How do you grip a surface that is both charged and greasy? This site on the CS domain of nuclear migration protein nudC, from Drosophila melanogaster, sets acidic side chains beside an exposed hydrophobic strand. Covering the strand frees water, but covering a carboxylate takes away water that must be replaced with polar partners.

The target sequence is: CTLENYTWTQTLEEVELKIPFNLTFGLRARDLVISIGKKSLKVGIKGQTPIIDGELCGEVKTEESVWVLQDSKTVMITLDKINKMNWWSRLV

The starting antibody Fv is: VH: QVQLVQSGAEVKKPGASVKVSCKAFGYTFLSKFVHWVRQAPGQGLEWVGWIRVNNGLTNYAQKFQGRVTMTRDTSISTAYMELSRLRSDDTAVYYCARPLIGYPILAIWGQGTMVTVSS VL: DIQMTQSPSSVSASVGDRVTIACRASESISNKLNWYQQRPGKAPQLLIYAASSLQSGVPSRFSGSGSGTDFTLTINSLQPEDFATYYCQQYYEDPWTFGGGTKLEIK

Predicted complex (target, then binder):
């Protein structure tokens, strides 16, 4: 699925998010606030309203989930679903 | 138990590339992350990066960005690290390592692969 | 990047001695610290995670303590197999940096 600020896709096992930041300067990882909880997700730039801040559709294994910043502008997030037999109807 | 077995030692000339493999043997429930750490002769440990084997997502230390590529082949439980444009200061033992549980708590290490770069 | 400083860089000791190795982080890392043992010619082996939690199979003579910036590995009653190099590593913030190592030598 594609939304105005980001896209997300899934398999039965995982959810993948791609979040581009259209800024005139490069980001550093420490400029970001990203929190992956068992059933929560928060993504944003420090000092700004989060782009994502809500309860996930399902539970994830936080220790097997991850985010990275690519090319100083795109945040990639992988969420490892706990229930691998359920398609998520929404991200948050 | 889980064992990581790496490919054999390599001797390369400056400017060449090397690809090191790391194959997992044993039971399930390994973490999805494979880390690579190197150690120059007589020196300490240096983190190179990781690959998440399920989806191929990678994260490299800034020092190696642009020269390192990590891949995997899940059908044979093998991760790879390729380092290009080799220099003499890339001479090191390259280890793969995997966590069992949690953050990068590297519980399982391969035996190491010596890569020697000399003219 | 978080710098990890180990001290001493080397220590000489005898079998039966008690040895303490220090590791200091350049900023607080909570308890997100591992200790590894590396024998000559071998891969590192995990000893302690989360500053003080002993990895399965590690003898009880090894212990870890500390939080924040100051951490300690203690080996009670040294055995011949304990003569190795010891590394701390933080896992609080990417990139995951290692200390410079402490070589423990037989006296």
């Amino acid at each position: 699925c594609t939304l105005e600020n980001y896209t997300w896709t899934q398999t039965l096992e995982e959810v993948e998010l791609k979040i581009p930041f259209n800024l005139t300067f490069g980001l550093r990882a420490r400029d970001l606030v990203i929190s992956i909880g068992k059933k929560s997700l928060k993504v944003g730039i420090k000092g700004q309203t989060p782009i994502i801040d809500g309860e996930l559709c399902g539970e994830v294994k936080t220790e097997e989930s991850v985010w990275v910043l690519q090319d100083s502008k795109t945040v990639m997030i992988t969420l490892d679903k706990i229930n691998k037999m359920n398609w998520w109807s929404r991200l948050v | 138990q889980v064992q990581l077995v790496q490919s054999g030692a390599e001797v390369k000339k400056p400017g060449a590339s090397v690809k090191v493999s790391c194959k997992a043997f044993g039971y399930t429930f390994l973490s999805k992350f494979v880390h690579w750490v190197r150690q120059a002769p007589g020196q300490g440990l240096e983190w190179v990066g990781w690959i998440r084997v399920n989806n191929g997502l990678t994260n490299y230390a800034q020092k190696f960005q642009g020269r390192v590529t990590m891949t995997r082949d899940t059908s044979i439980s093998t991760a790879y690290m390729e380092l290009s444009r080799l220099r003499s200061d890339d001479t090191a033992v390259y280890y793969c390592a995997r966590p069992l549980i949690g953050y990068p708590i590297l519980a399982i290490w391969g035996q190491g692969t010596m890569v020697t770069v000399s003219s | 990047d978080i710098q990890m400083t180990q001290s001493p860089s080397s220590v000489s000791a005898s079998v039966g001695d008690r040895v303490t190795i220090a590791c200091r982080a350049s900023e607080s890392i909570s308890n997100k610290l591992n200790w590894y043992q590396q024998r000559p010619g071998k891969a590192p082996q995990l000893l302690i995670y989360a500053a003080s939690s002993l990895q399965s199979g590690v003898p009880s003579r090894f212990s870890g303590s500390g939080s924040g910036t100051d951490f300690t590995l203690t080996i009670n009653s040294l055995q011949p197999e304990d003569f190795a190099t010891y590394y701390c590593q933080q896992y609080y913030e990417d990139p995951w940096t290692f200390g410079g190592g402490t070589k423990l030598e037989i006296k």

Every effect on binding described here, like every structure, is a computed prediction rather than a measurement. Numbering is sequential along each chain. Binder residues are marked VH or VL, and residues without a chain label belong to the target. Each variant is compared with the parent sequence, the best design so far.

## Variant 1: VH N59F/G102R

VH Asn59 rests against Val68, while VH Gly102 grazes Glu63. With N59F/G102R, predicted binding moves in neither direction, and the parent sequence stays.

The phenylalanine only brushes Val68, and the arginine only brushes Lys61 and Glu63. Other VH residues pick up some packing, but the larger side chains seem to engage too little to matter.

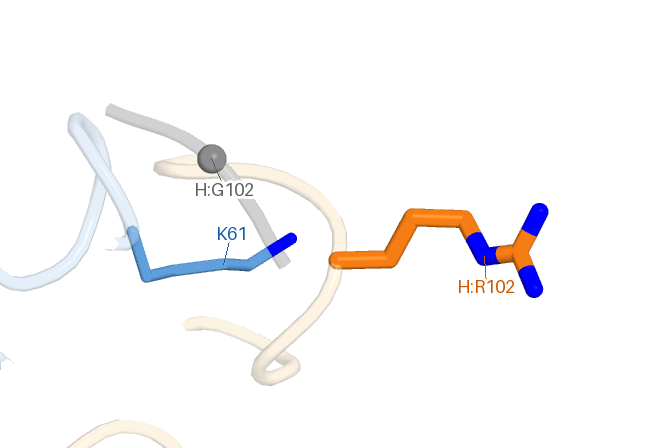
VH G102R near Lys61, with the old binder overlaid on the new pose, the old side chain gray, the new one orange and target residues blue. Only one of the repeated predictions is pictured each time, with dashes for its possible hydrogen bonds; only those that persist from model to model count as bonds in the text.

## Variant 2: VH F33V/W50Q

VH Phe33 lies against Glu64 and Val66, and VH Trp50 covers Val66 and Val68. What happens to modelled binding with F33V/W50Q is that it falls sharply.

No reliable bound arrangement emerges. Trading both rings for a small side chain and a polar one probably strips the cover from the hydrophobic strand.

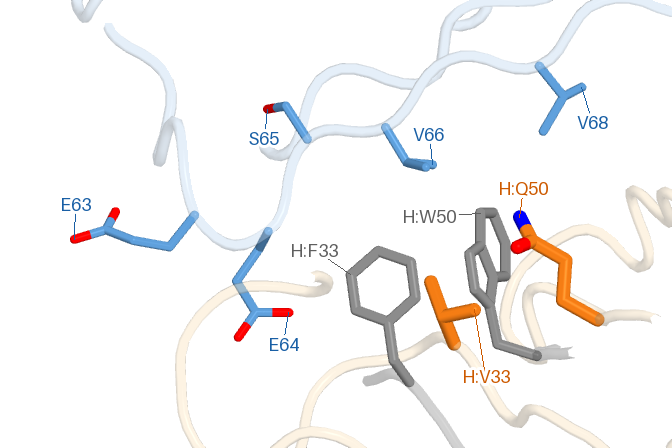
VH F33V/W50Q with Glu63, Glu64, Ser65, Val66 and Val68.

## Variant 3: VH K32F/R52T/L57M

VH Lys32 forms a salt bridge with Asp80, VH Arg52 pairs with Glu14 and Asp80, and VH Leu57 leans on Val68. K32F/R52T/L57M seems to diminish predicted affinity greatly.

The binder's placement becomes uncertain. Neither phenylalanine nor threonine can offset a carboxylate's charge, so the lost cations are the likeliest cause.

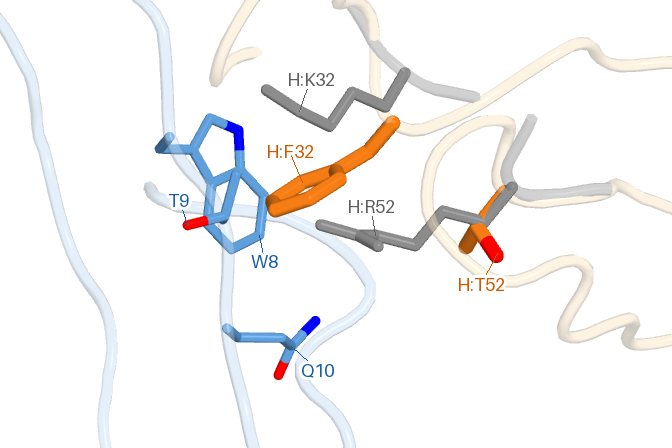
VH K32F/R52T with Trp8, Thr9 and Gln10, the old binder overlaid on the new pose.

## Variant 4: VH F33K/R52N/N55Y

Alongside the packing of VH Phe33 and the salt bridges of VH Arg52, this variant alters VH Asn55, which hydrogen bonds to Glu16 and Thr78. Modelled with the target, F33K/R52N/N55Y is seemingly a far weaker binder.

There is no dependable pose to inspect. Hydrophobic and polar contacts are disturbed together, so no single change can take the blame.

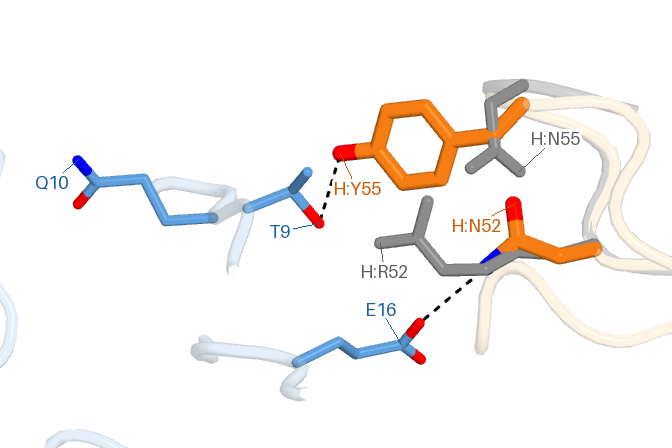
VH R52N/N55Y with Thr9, Gln10 and Glu16, the old binder overlaid on the new pose.

## Variant 5: VH K32Y/R52K

VH Lys32 and VH Arg52 share Asp80, and the arginine also reaches Glu14, Thr78 and the backbone of Glu64. The K32Y/R52K variant loses much of its predicted affinity.

Its docking is unresolved. Lysine keeps the charge at VH position 52 but may be unable to span the partners of a broad guanidinium group. Losing the charge at VH position 32 could matter just as much.

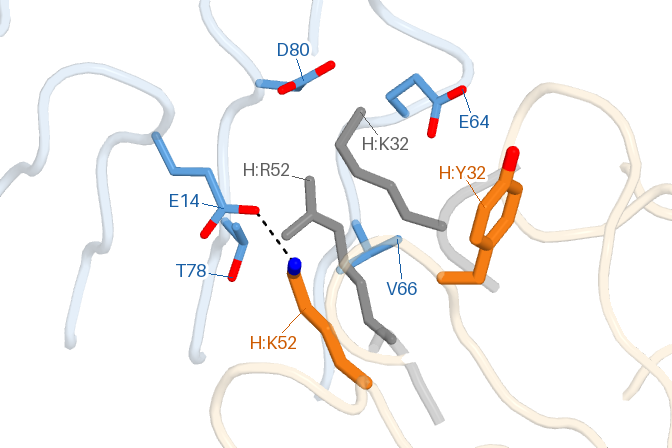
VH K32Y/R52K with Glu14, Glu64, Val66, Thr78 and Asp80.

## Variant 6: VH F33L/G102D and VL D94S

VH Phe33 contacts Glu64 and Val66, VH Gly102 skims Glu63, and VL Asp94 has no lasting partner. In this variant, computed binding is diminished.

The leucine keeps Val66 but not Glu64, and VH Trp50 loses Val68, although VH Lys32 gains a salt bridge to Glu64. The serine stays free, while the new aspartate brushes Thr62 and Glu63. Thinner packing and an acid beside an acid may both contribute.

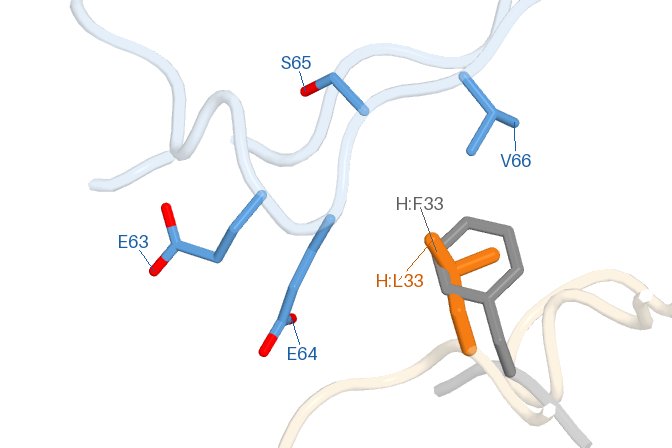
VH F33L with Glu63, Glu64, Ser65 and Val66.

## Variant 7: VH L30I/F33I/V53K

Of the residues replaced, only VH Phe33 holds the target steadily, at Glu64 and Val66. For L30I/F33I/V53K, the predicted direction of binding is slightly downward.

VH Ile33 reaches only Val66, and the other new side chains find no partner. VH Trp50 again loses Val68, suggesting that the phenylalanine helps seat the tryptophan.

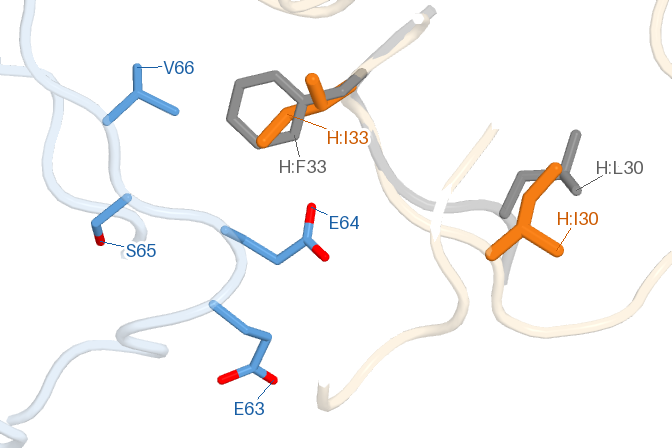
VH L30I/F33I with the target stretch from Glu63 to Val66.

## Variant 8: VH K32S/N54Y/G102V

VH Lys32 pairs with Asp80, VH Asn54 lightly meets Glu13 and Glu14, and VH Gly102 grazes Glu63. With K32S/N54Y/G102V, expected binding goes down steeply.

No trustworthy pose remains, even though VH Arg52 is intact. That points toward the lost lysine, though crowding by tyrosine or valine is also plausible.

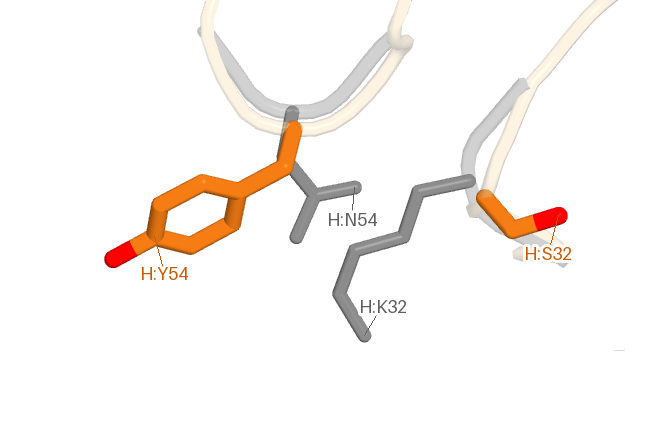
VH K32S/N54Y, the old binder overlaid on the new pose, with no target residue near enough to draw.

## Variant 9: VH F33W/W50M/R52N

VH Phe33 and VH Trp50 meet over Val66, while VH Arg52 ties Glu14 to Asp80. F33W/W50M/R52N appears to cut predicted affinity severely.

The model cannot settle on a binding mode. The first two positions remain hydrophobic, but that apparently cannot make up for their altered shapes, the missing charge, or both.

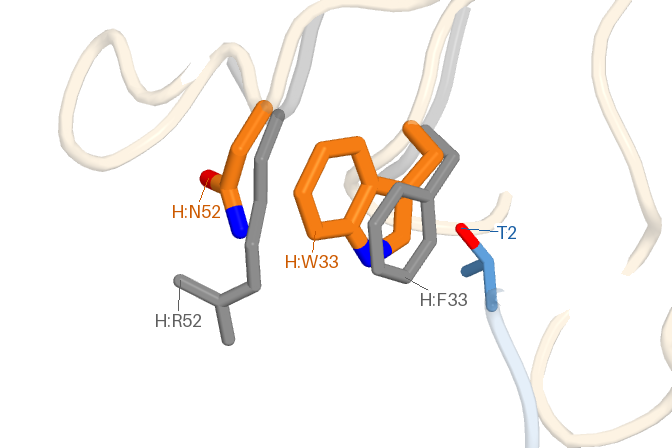
VH F33W/R52N with Thr2, the old binder overlaid on the new pose.

## Variant 10: VH R52L/T58I/G102P

VH Arg52 sits in its acidic network, while VH Thr58 and VH Gly102 just reach Val68 and Glu63, respectively. In the modelled complex, R52L/T58I/G102P looks like a much weaker binder.

Its contacts cannot be assigned reliably. Leucine offers carboxylates neither charge nor side-chain hydrogen bonds, a likely explanation, though proline could also distort CDR-H3.

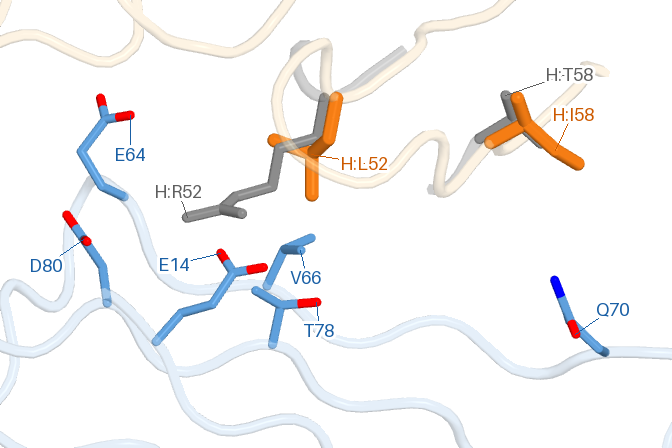
VH R52L/T58I with Glu14, Glu64, Val66, Gln70, Thr78 and Asp80.

## Variant 11: VH F29S/A107G and VL D94N

VH Phe29, VH Ala107 and VL Asp94 all lack a stable contact with the target. The variant gains predicted affinity and becomes the parent sequence, carrying all three changes forward.

VL Asn94 now brushes Val66 and Trp67, while the new VH residues touch nothing steadily. These contacts explain little. Removing a negative charge near an acidic target may help, as may altered loop shapes.

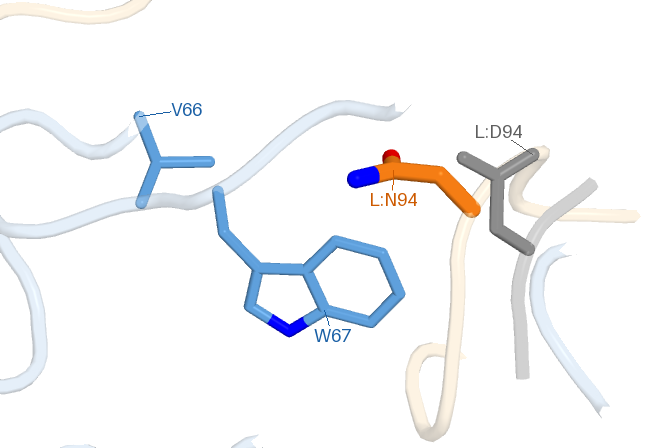
VL D94N with Val66 and Trp67.

## Variant 12: VH I101V/G107A and VL N94S

VH Ile101 and VH Gly107 have no regular partner, and VL Asn94 skims Val66 and Trp67. Computed binding is preserved, and the parent sequence is unchanged.

VH Val101 settles against Glu63, and VH Gly102 gains a backbone hydrogen bond to it. However, the serine makes no steady contact, VH Ser31 loses its bond to Glu64, and VH Arg52 leaves Thr78. The gains and losses may cancel.

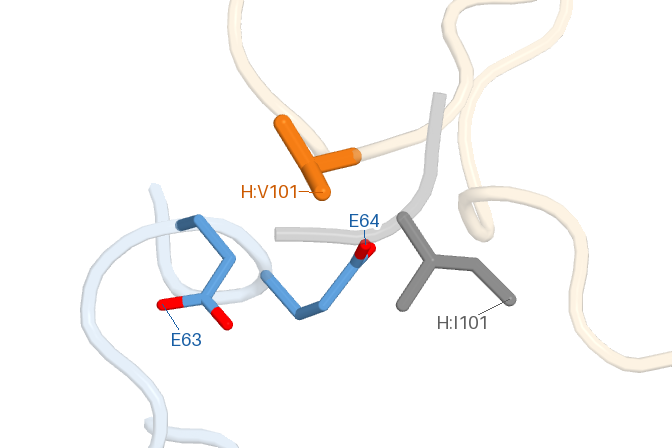
VH I101V with Glu63 and Glu64.

## Variant 13: VH F33L/I101D and VL E93L

VH Phe33 rests on Glu64 and Val66, while VH Ile101 and VL Glu93 are unengaged. Predicted binding shows no real shift, so these changes are not kept.

VL Leu93 nestles against Arg30 and Trp67. VH Asp101 pairs with Lys61 but sits near the like charges of Glu63 and Glu64. VH Leu33 holds only Val66, and VH Trp50 loses Val68. This looks like another even trade.

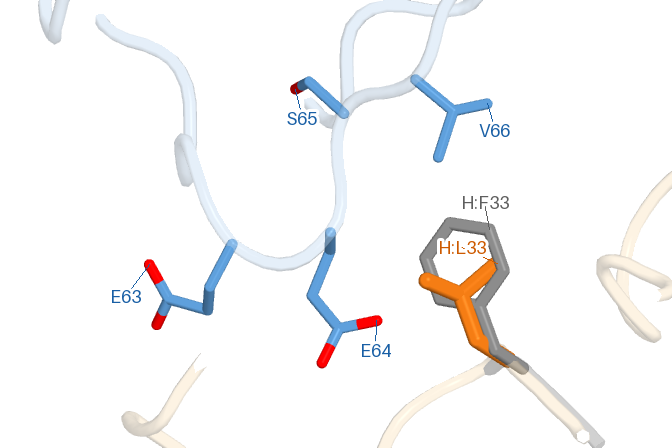
VH F33L beside Glu63, Glu64, Ser65 and Val66.

## Variant 14: VH Y103K and VL E93L

VH Tyr103 grazes Glu63, and VL Glu93 has no persistent contact. With both replaced, modelled binding stays put, as does the parent sequence.

The lysine also only grazes Glu63, forming no salt bridge. VL Leu93 again lies against Arg30 and Trp67, while VH Lys32 nears the like charge of Lys61. Any benefit from the added packing seems small or offset.

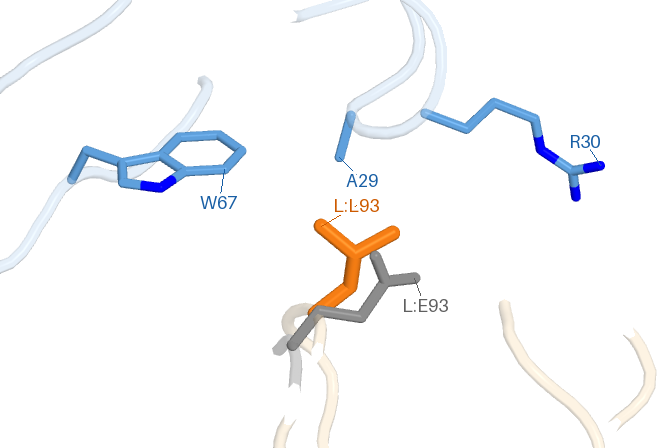
VL E93L with Ala29, Arg30 and Trp67.

## Variant 15: VH I101D/Y103K

VH Ile101 has no steady partner, and VH Tyr103 only skirts Glu63. I101D/Y103K seems to enhance predicted affinity, and both changes enter the parent sequence.

Neither new residue holds the target, and the one gain noted is VH Lys32 packing against Glu64, so contacts hardly account for the result. Swapping hydrophobic residues for opposite charges might favor a useful CDR-H3 shape. Each change has already appeared in a neutral variant, so context seems to matter.

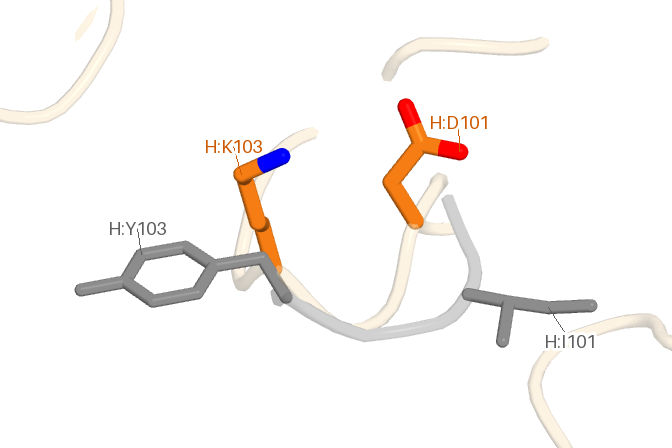
VH I101D/Y103K, with no target residue near enough to draw.

## Variant 16: VH F33L/P104R and VL E93L

In the current parent sequence, VL Glu93 forms a salt bridge with Arg30. VH Phe33 still meets Glu64 and Val66, and VH Pro104 is unengaged. Modelled in complex, this variant is seemingly a weaker binder.

VH Arg104 hydrogen bonds to the backbones of Thr62 and Ser65 and lies along Glu63. But VL Leu93 scarcely reaches Arg30, and packing on Glu64 is lost at VH positions 32 and 33. Those losses probably outweigh the new bonds.

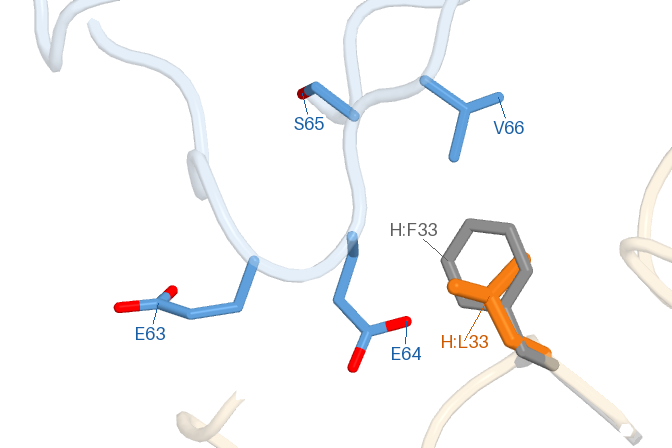
VH F33L with the target segment from Glu63 to Val66.

## Variant 17: VH F33L/G107A and VL E93D

VH Phe33 covers Glu64 and Val66, VH Gly107 has no partner, and VL Glu93 pairs with Arg30. The variant loses predicted affinity.

VH Leu33 keeps only Val66, and the alanine stays free. VL Asp93 no longer holds Arg30, and VL Glu27 loses its own salt bridge to that residue. Aspartate has glutamate's charge but is one methylene shorter, so reach may be the problem.

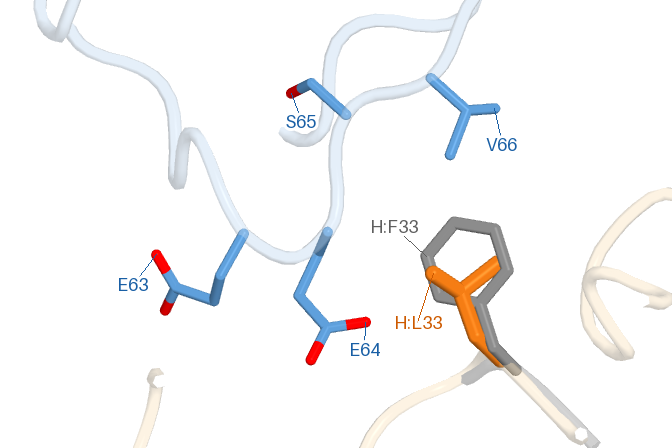
VH F33L shown with Glu63, Glu64, Ser65 and Val66.

## Variant 18: VH P104R and VL E93L

VH Pro104 makes no stable contact, whereas VL Glu93 bridges to Arg30. With this pair of changes, computed binding is slightly diminished.

VH Arg104 repeats its contacts from variant 16, and VL Leu93 rests on Arg30 and Trp67, perhaps a poor exchange for the salt bridge. VH Asp101 pairs with Lys61 but approaches Glu63 and Glu64. Variant 16 differs only by VH F33L, suggesting that this change carries a small cost in that setting.

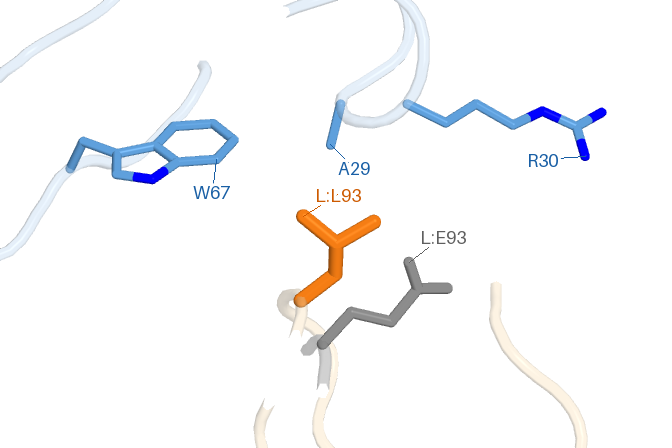
VL E93L beside Ala29, Arg30 and Trp67.

## Variant 19: VH F33L/P104R/I105G

VH Phe33 lies on Glu64 and Val66, while VH Pro104 and VH Ile105 lack steady contacts. With F33L/P104R/I105G, predicted binding edges slightly upward, and all three changes are kept.

VH Leu33 holds Val66, and VH Arg104 bonds to the backbone of Thr62 and packs against Glu63. The glycine has no partner but may let the loop accommodate the arginine. Unlike variant 16, this one also retains VL Glu93, so either difference could explain the contrast.

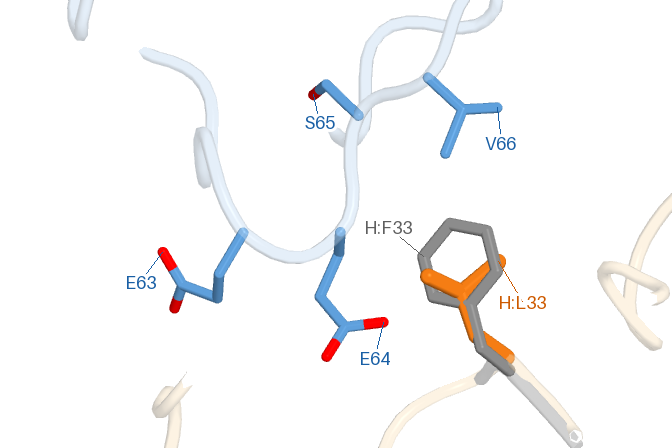
VH F33L alongside Glu63, Glu64, Ser65 and Val66.

## What this target wants

Variant 19 is the best design overall, combining VH F29S/F33L/I101D/Y103K/P104R/I105G/A107G with VL D94N. It is predicted to bind far better than the starting design, with moderate confidence in the modelled interface.

Its sequence is: VH: QVQLVQSGAEVKKPGASVKVSCKAFGYTSLSKLVHWVRQAPGQGLEWVGWIRVNNGLTNYAQKFQGRVTMTRDTSISTAYMELSRLRSDDTAVYYCARPLDGKRGLGIWGQGTMVTVSS VL: DIQMTQSPSSVSASVGDRVTIACRASESISNKLNWYQQRPGKAPQLLIYAASSLQSGVPSRFSGSGSGTDFTLTINSLQPEDFATYYCQQYYENPWTFGGGTKLEIK

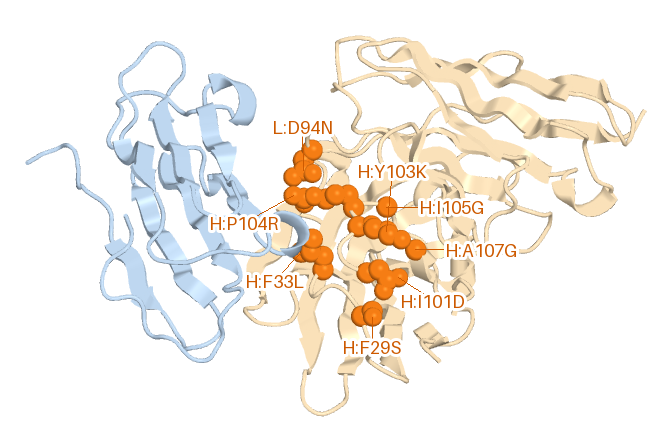
The final complex, with the target pale blue, the binder pale orange and side chains that differ from the start as orange spheres.

The predictions favor positive charge aimed at the acidic cluster: VH Arg52 between Glu14 and Asp80, and VH Lys32 on Asp80. Every variant replacing either fares far worse, though always with other changes present. Small polar residues complete the network, with VH Ser31 bonding to Glu64, VH Asn54 to Glu14, and VH Asn55 to Glu16 and Thr78.

Over Val66 and Val68, the models favor hydrophobic cover from VH Trp50, supported by VH Leu57 and VH Asn59. VH position 33 suits phenylalanine or, in some settings, leucine. Toward the edges, the favored design puts VH Arg104 against Thr62 and Glu63 and keeps the long acidic side chains of VL Glu27 and VL Glu93 on Arg30.

The predictions argue against removing the central cations, giving up both aromatic rings together, or shortening or neutralizing VL Glu93 once it pairs with Arg30. They favor keeping that core and tuning the surrounding loops, where most of the retained changes make little direct contact with the target.